The target is a DUF2188 domain-containing protein from Aeromicrobium.

Target sequence: MHDAVPAPSDEVETYPRHGLWHNRLIASDGGFLGTHTTRDEAVAAGRDEARWRRVPHVVREVDGSTQRRILDDA

Starting nanobody, numbered sequentially along the chain: QVQLQESGGGLVQPGGSLRLSCSASGSISSMYGVGWYRQALGKQRELVANIYRNGGTYYIDSVKGRFTISRDNAKNMVYLQMNSLKPEDTAVYFCNAEEFTGTSGAEDPDYWGQGTQVTVSS

The predicted pose of the binder on its target:
């Protein structure tokens, strides 16, 4: 298997922490993808990142609820 | 379990410099993010700077160009170099480490130090 193929559980998560909004890759070698001052900016960046990686985009809200998104090409 | 202890705080004149250190009792190389928060009297605790496992960094706008965060995984240390200090930087500074659980939708636990006072006054 090549390194470029995402694992089934991989995803990009957009989440709030201490007044800011962040993106991270949920994967075995996951990492920081960026920080933004607003939810909308973070969500847009996270969606783009998830599309390039061919993984789901999950948005965790301030109340802890989550919203899962799929690739937008359908 | 990680225990964090800050050092390097103190009293400094405007324009001066301080270097904060955060010593960890366990390996910080596995932590998702490690960083510094500060709380001024009567204010809510705010992020100052984070450094992440992949080497990425984040700074709030008011400290960009003046503060530098770094980590030494071999020594289990995180540093905050604070230059060109201003009175508005006066606060208790806390070290924070965020554990990566790998679980989507779950909050990652974090660990806090006890804080070190930084006072910028003439």

All structures and binding outcomes here are computed predictions, not measurements.

In round 1, under E107D, the interface with the target is predicted to be about as strong as before. The mutation shortens an acidic side chain in the binder's CDR3 while keeping its charge. Neither the starting design nor the variant has a reliable modelled pose, so no contacts can be compared. The starting design remains the parent.

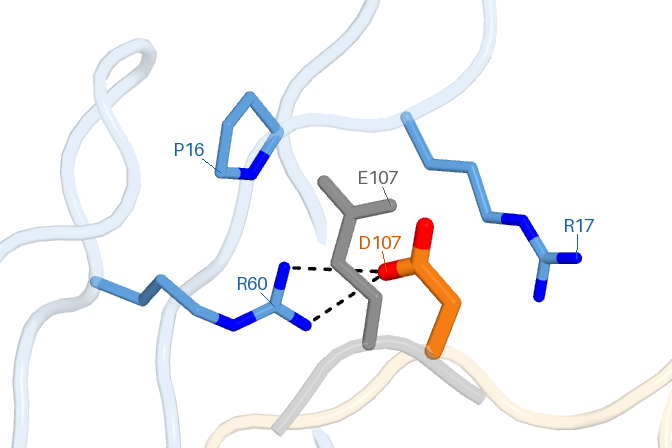
Binder mutation E107D near target P16, R17 and R60, with the old side chain gray, the new one orange and target residues blue. Each close-up shows one of several predicted models, with close polar atoms joined by dashes; the text goes by what most predictions agree on, which may be fewer bonds.

In round 2, swapped into the parent, Y32A+Y52L+E98D impairs predicted binding. The binder loses aromatic rings in CDR1 and CDR2, and a CDR3 carboxylate moves closer to the backbone. Less packing surface is a possible cause, but the placement stays uncertain and the mutations cannot be separated. They are dropped.

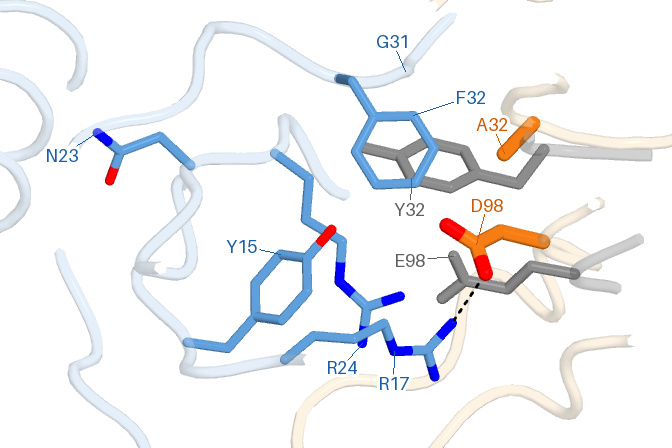
Binder mutations Y32A+E98D with target Y15, R17, N23, R24, G31 and F32.

In round 3, N54E has essentially no effect on predicted binding. This CDR2 mutation replaces a neutral amide with a longer, charged side chain. The variant can be placed on the target, but E54 only grazes target F32 and L33, neither of which offers it a complementary charge. The parent is unchanged.

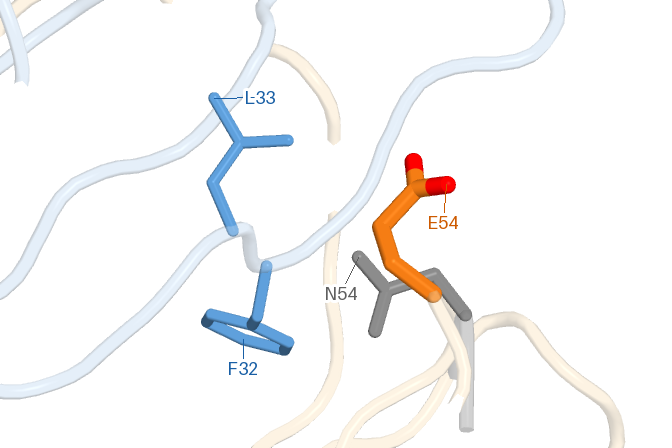
Binder mutation N54E beside target F32 and L33, with the old binder laid onto the new pose.

In round 4, Y32I+Y52T+F100L reduces the binder's predicted affinity. Each CDR trades an aromatic ring for a smaller, branched side chain. Flat packing surfaces may matter here, although without a dependable pose that remains a guess. The set is discarded.

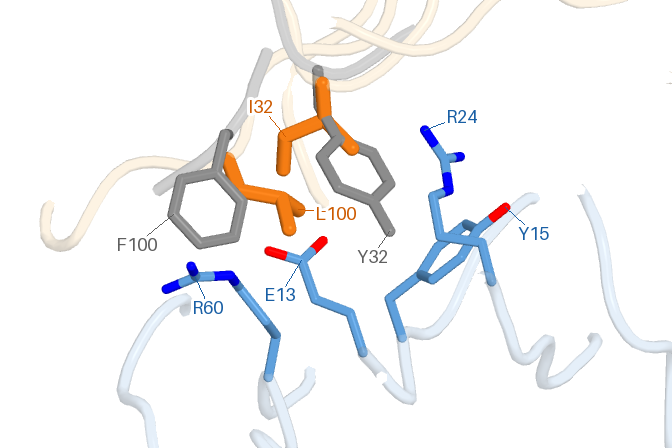
Binder mutations Y32I+F100L with target E13, Y15, R24 and R60, the old binder laid onto the new pose.

In round 5, binding after N96D+G102Y+D108E is predicted to be weaker. All the mutations lie in CDR3, where they add a negative charge, replace a flexible glycine with a bulky ring and lengthen an acid. No trustworthy complex emerges to show which is responsible, and none is kept.

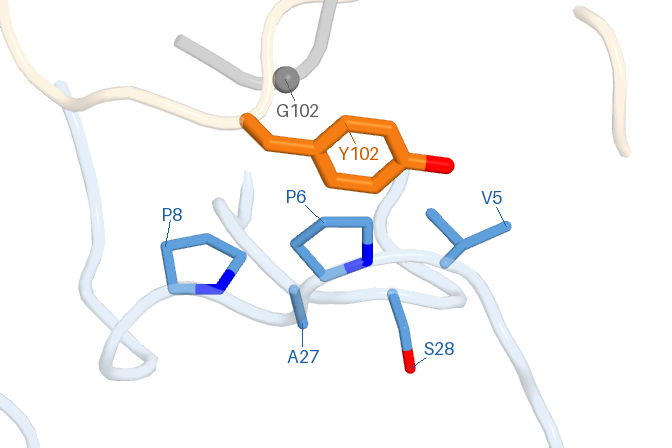
Binder mutation G102Y with target V5, P6, P8, A27 and S28.

In round 6, under Y32F+Y52F+D108E, the modelled interface becomes weaker. The binder's CDR1 and CDR2 rings survive but lose their hydroxyls, and the CDR3 acid is again lengthened. Even these conservative substitutions are unfavorable together, for reasons the unresolved pose cannot reveal. The parent stands.

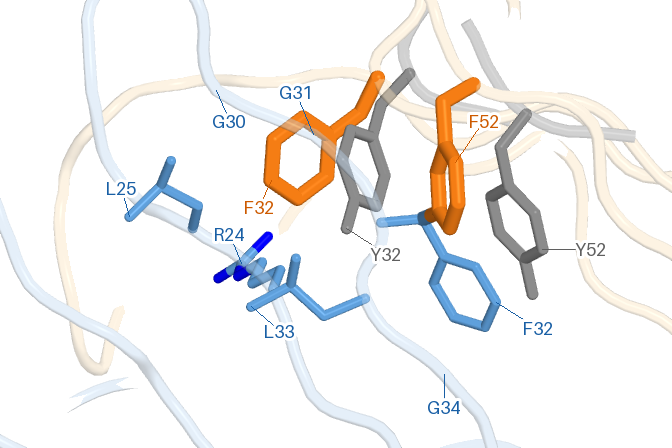
Binder mutations Y32F+Y52F with target R24, L25 and G30 through G34.

In round 7, introducing N54K+E98M+G105K into the parent impairs predicted binding. Lysines enter CDR2 and CDR3 and an acid is removed, making the loops more positive. That could be a poor match for the target's arginines, but there are no reliable contacts to support the idea. The mutations are not retained.

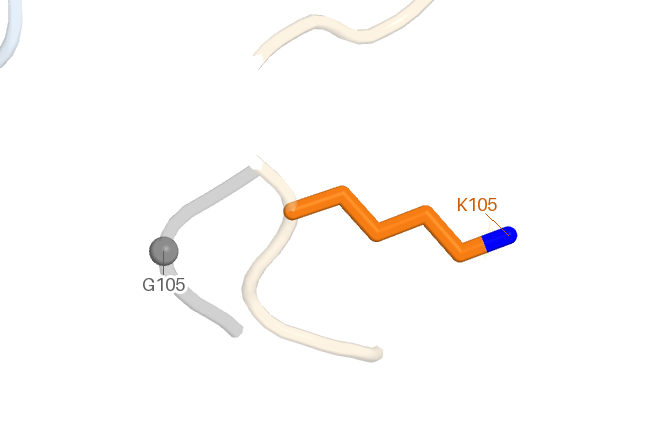
Binder mutation G105K, with the old binder laid onto the new pose and no target residue close enough to be drawn.

In round 8, E98K+D108P+D110Y is predicted to be unfavorable for binding the target. CDR3 loses acidic side chains and gains a lysine, a ring and a proline that restricts its backbone. As in round 7, the charge shifts in the positive direction and the pose remains undetermined. The starting design is still the parent.

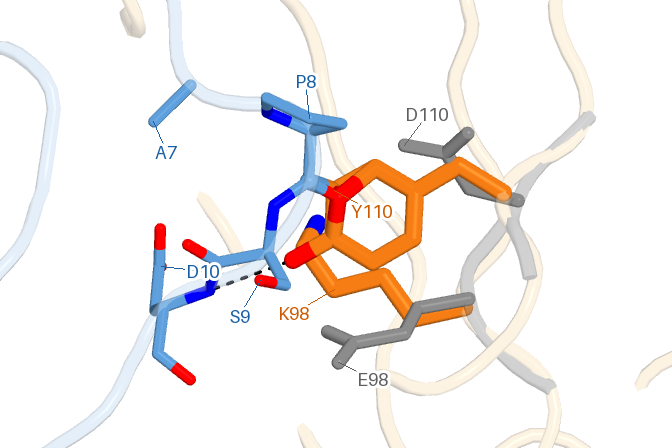
Binder mutations E98K+D110Y with target A7, P8, S9 and D10, the old binder laid onto the new pose.

In round 9, F100M boosts the binder's predicted affinity. The design now adopts a credible pose, with M100 in CDR3 packed against target R24. An arginine's long side chain offers a packing surface to hydrophobic groups, and flexible methionine may settle against it more easily in this particular loop sequence. The parent has no reliable contacts for comparison, so the explanation is tentative. The F100M variant becomes the parent.

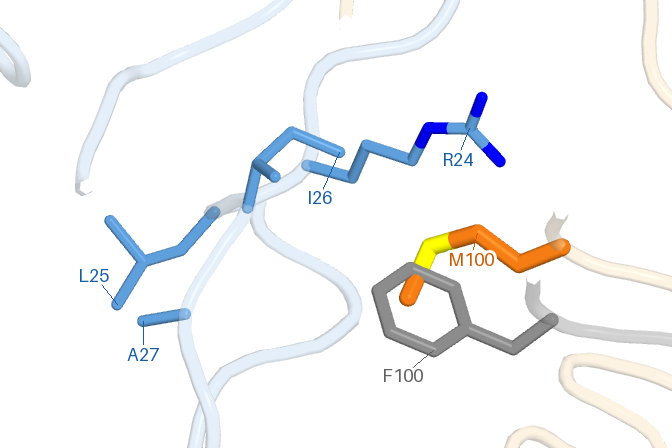
Binder mutation F100M beside target R24, L25, I26 and A27.

In round 10, binding after N96G is predicted to be much weaker. In the parent, N96 at the base of CDR3 makes only marginal contact with target R17 and H18, yet with glycine there the whole pose becomes unreliable. Such light contacts hardly explain the size of the loss. The asparagine may instead support the shape of the loop, which glycine would loosen. N96 stays.

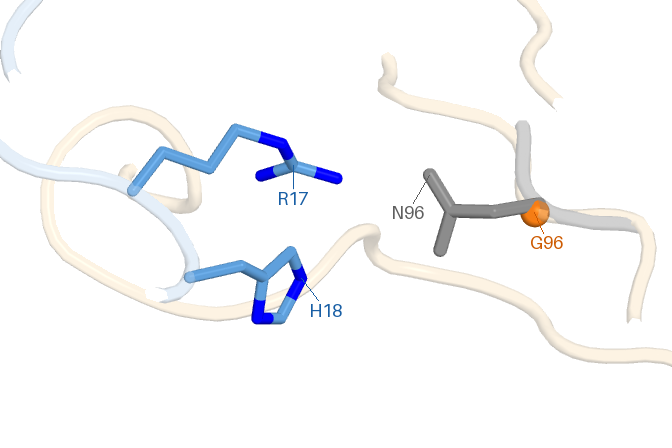
Binder mutation N96G near target R17 and H18, with the variant laid onto the parent's pose.

In round 11, under S104P, the predicted interface is neither appreciably stronger nor weaker. Binder S104 in CDR3 packs against target E11 and hydrogen bonds to it, whereas proline has no hydroxyl and makes no lasting contact. Elsewhere, binder Y32 gains a hydrogen bond to the backbone of target F32, and binder N54 loses its packing on target G31. Either the changes offset one another or the bond to E11 contributes little. The parent keeps its serine.

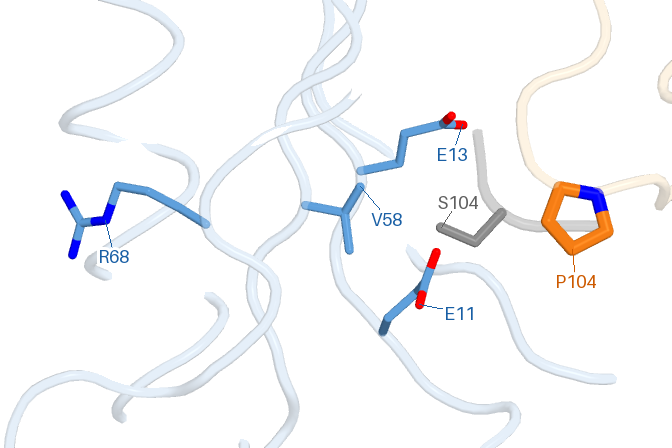
Binder mutation S104P with target E11, E13, V58 and R68.

In round 12, swapped into the parent, Y32V+Y52T+Y58G severely impairs predicted binding. Each of these binder tyrosines packs on the target in the parent: Y32 against R24 and G31, Y52 against F32, and Y58 against L20 and T35. With the rings gone, no convincing pose remains. The smaller residues probably cannot cover the same surface, though the share of each is unknown. The tyrosines are retained.

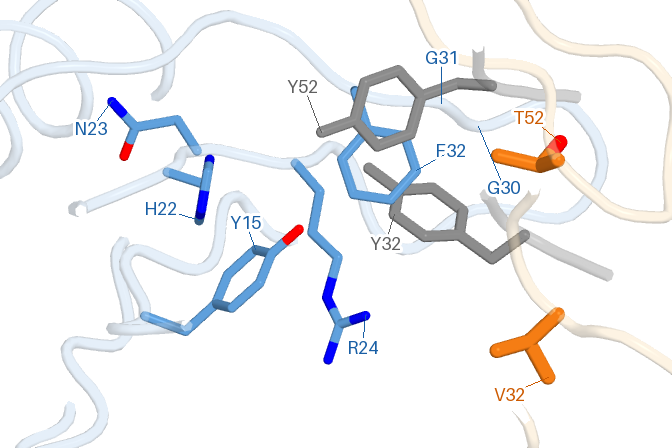
Binder mutations Y32V+Y52T with target Y15, H22, N23, R24, G30, G31 and F32.

In round 13, R53K+E99K+M100F is predicted to be favorable for binding the target. Where binder M100 packs only on target R24, the restored phenylalanine also reaches I26, D29 and G30. In CDR2, R53 brushes target A27 and G30, while K53 brushes the oppositely charged D29. Binder position 99 has no stable contact before or after, and binder N54 loses its packing on target G31.

The broader reach of the ring may help, but the starting design also has F100 and cannot be placed reliably. The gain therefore seems to depend on one or both lysines accompanying it. This variant becomes the parent.

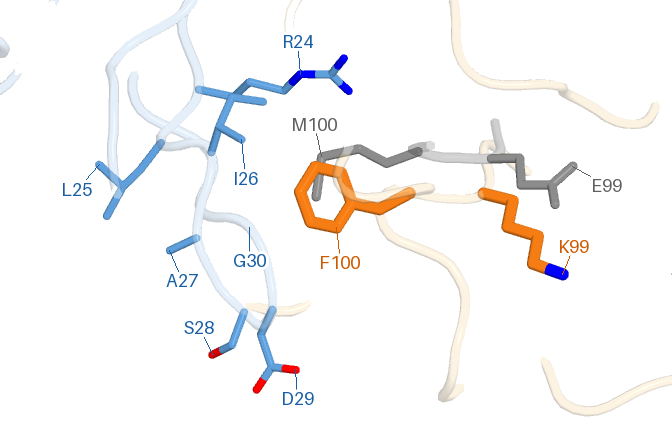
Binder mutations E99K+M100F with target residues R24 through G30.

In round 14, G33A+T57I+E107D greatly boosts the binder's predicted affinity. E107 only skims target R60, whereas the shorter D107 forms a salt bridge with it. A33 in CDR1, like the glycine it replaces, has no persistent target contact, and I57 in CDR2 gives up the threonine's faint contact with target F32. Elsewhere, binder Y32 and K53 now pack on target D29, and K53 forms a salt bridge with it. Binder Y32 loses its packing on target G31, F100 leaves target I26, and S104 no longer hydrogen bonds to target E11.

The new charge pairs plausibly contribute, with A33 and I57 perhaps adjusting the loops that present them. E107D alone makes little difference in round 1, on a different parent, so it cannot take the credit by itself. The whole set is carried forward.

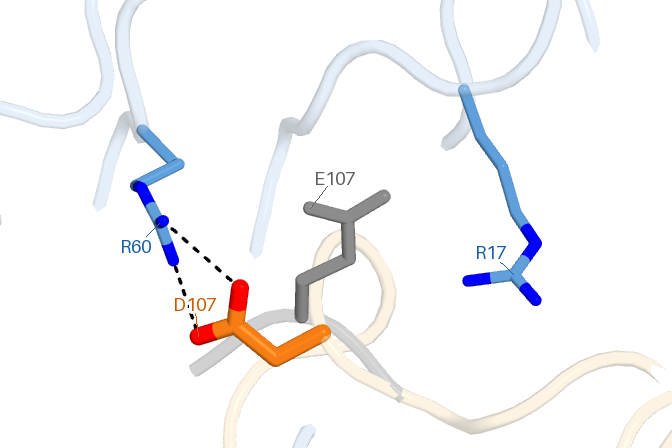
Binder mutation E107D with target R17 and R60.

In round 15, binding after Y32H+Y52K+N54S is predicted to be far weaker. In the parent, binder Y32 packs on target R24, D29 and F32, and binder Y52 also rests on that phenylalanine. Binder N54 lies against target G30 and hydrogen bonds to the backbone of target G30 and F32. The variant has no dependable pose. Histidine and lysine are probably poorer packing partners for this patch, and serine may be too short to reach the backbone. The parent is kept.

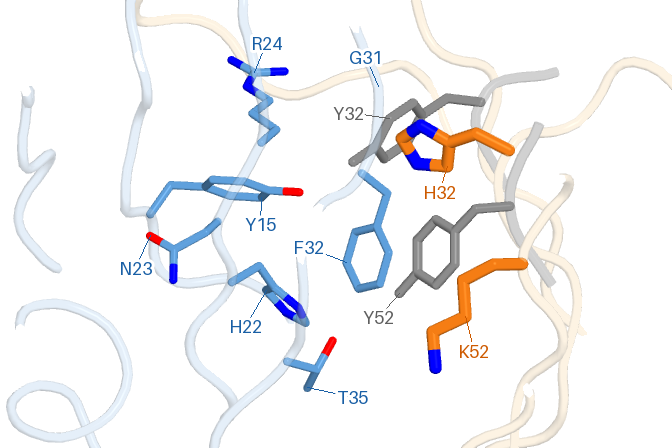
Binder mutations Y32H+Y52K with target Y15, H22, N23, R24, G31, F32 and T35.

In round 16, under Y32F+A106Y+D107P, the predicted interface becomes much weaker. The binder's new F32 still packs on target R24 and F32 but exchanges D29 for G31. In CDR3, A106 fits against target Y15 and R60, while the larger Y106 only grazes E13, R24 and R60. P107 barely reaches target R60 and cannot form the aspartate's salt bridge. Binder N54 also loses its packing and backbone hydrogen bond at target G30.

Binder F100 loses target S28 but gains I26 and G30, and binder S104 regains its hydrogen bond to target E11. These gains evidently do not compensate for what looks like a disrupted fit around R60, although no mutation is isolated. The set is rejected.

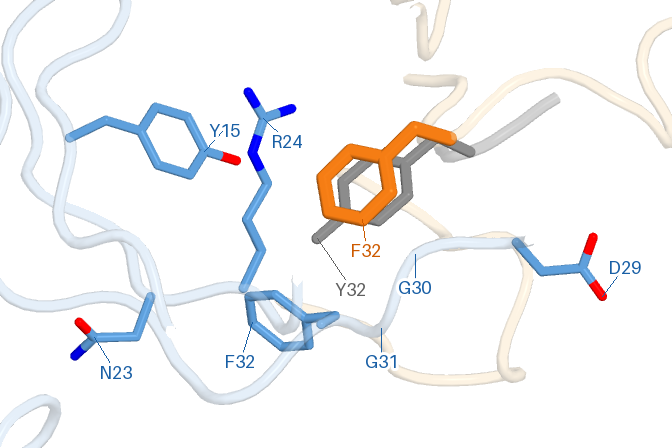
Binder mutation Y32F with target Y15, N23, R24 and D29 through F32.

The best design is that of round 14, which differs from the start by G33A+R53K+T57I+E99K+E107D. It has a confidently modelled interface and is predicted to bind far better than the starting nanobody.

Final sequence: QVQLQESGGGLVQPGGSLRLSCSASGSISSMYAVGWYRQALGKQRELVANIYKNGGIYYIDSVKGRFTISRDNAKNMVYLQMNSLKPEDTAVYFCNAEKFTGTSGADDPDYWGQGTQVTVSS

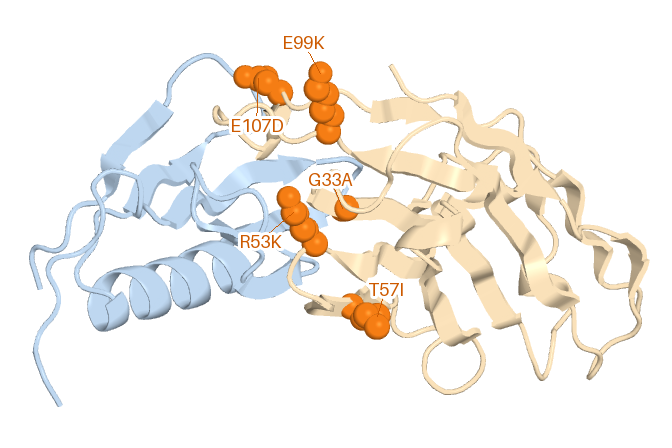
The whole final complex, with the target pale blue, the binder pale orange and the side chains that differ from the start as orange spheres.

Against this target, the predictions favor an acidic CDR3 facing the arginines. Binder E98 forms salt bridges with target R17 and R24, D107 with R60, D108 with R24, and D110 with R17. D110 also hydrogen bonds to target H18. Small residues fit in between: binder S104 hydrogen bonds to target E13 and R60, the G105 backbone bonds to target E13 and R17, and A106 packs on target Y15 and R60.

The predictions also favor aromatic packing, with binder Y32 and Y52 around target F32, Y58 on target L20 and T35, and F100 along target R24 and A27 through D29. Framework Y37 and L47 cover target H18 and L20, respectively. In CDR2, the positive K53 pairs with target D29, and the N54 amide bonds to the target backbone. A33, I57 and K99 make no steady contact but belong to the successful combinations.

The changes to avoid are replacing the binder's CDR1 and CDR2 tyrosines, stripping acids from 98, 107, 108 or 110, and adding bulk at 106. These warnings come from combined mutations, so individual costs are uncertain. The clearest single case is glycine at 96, which causes a large predicted loss even though the asparagine hardly meets the target.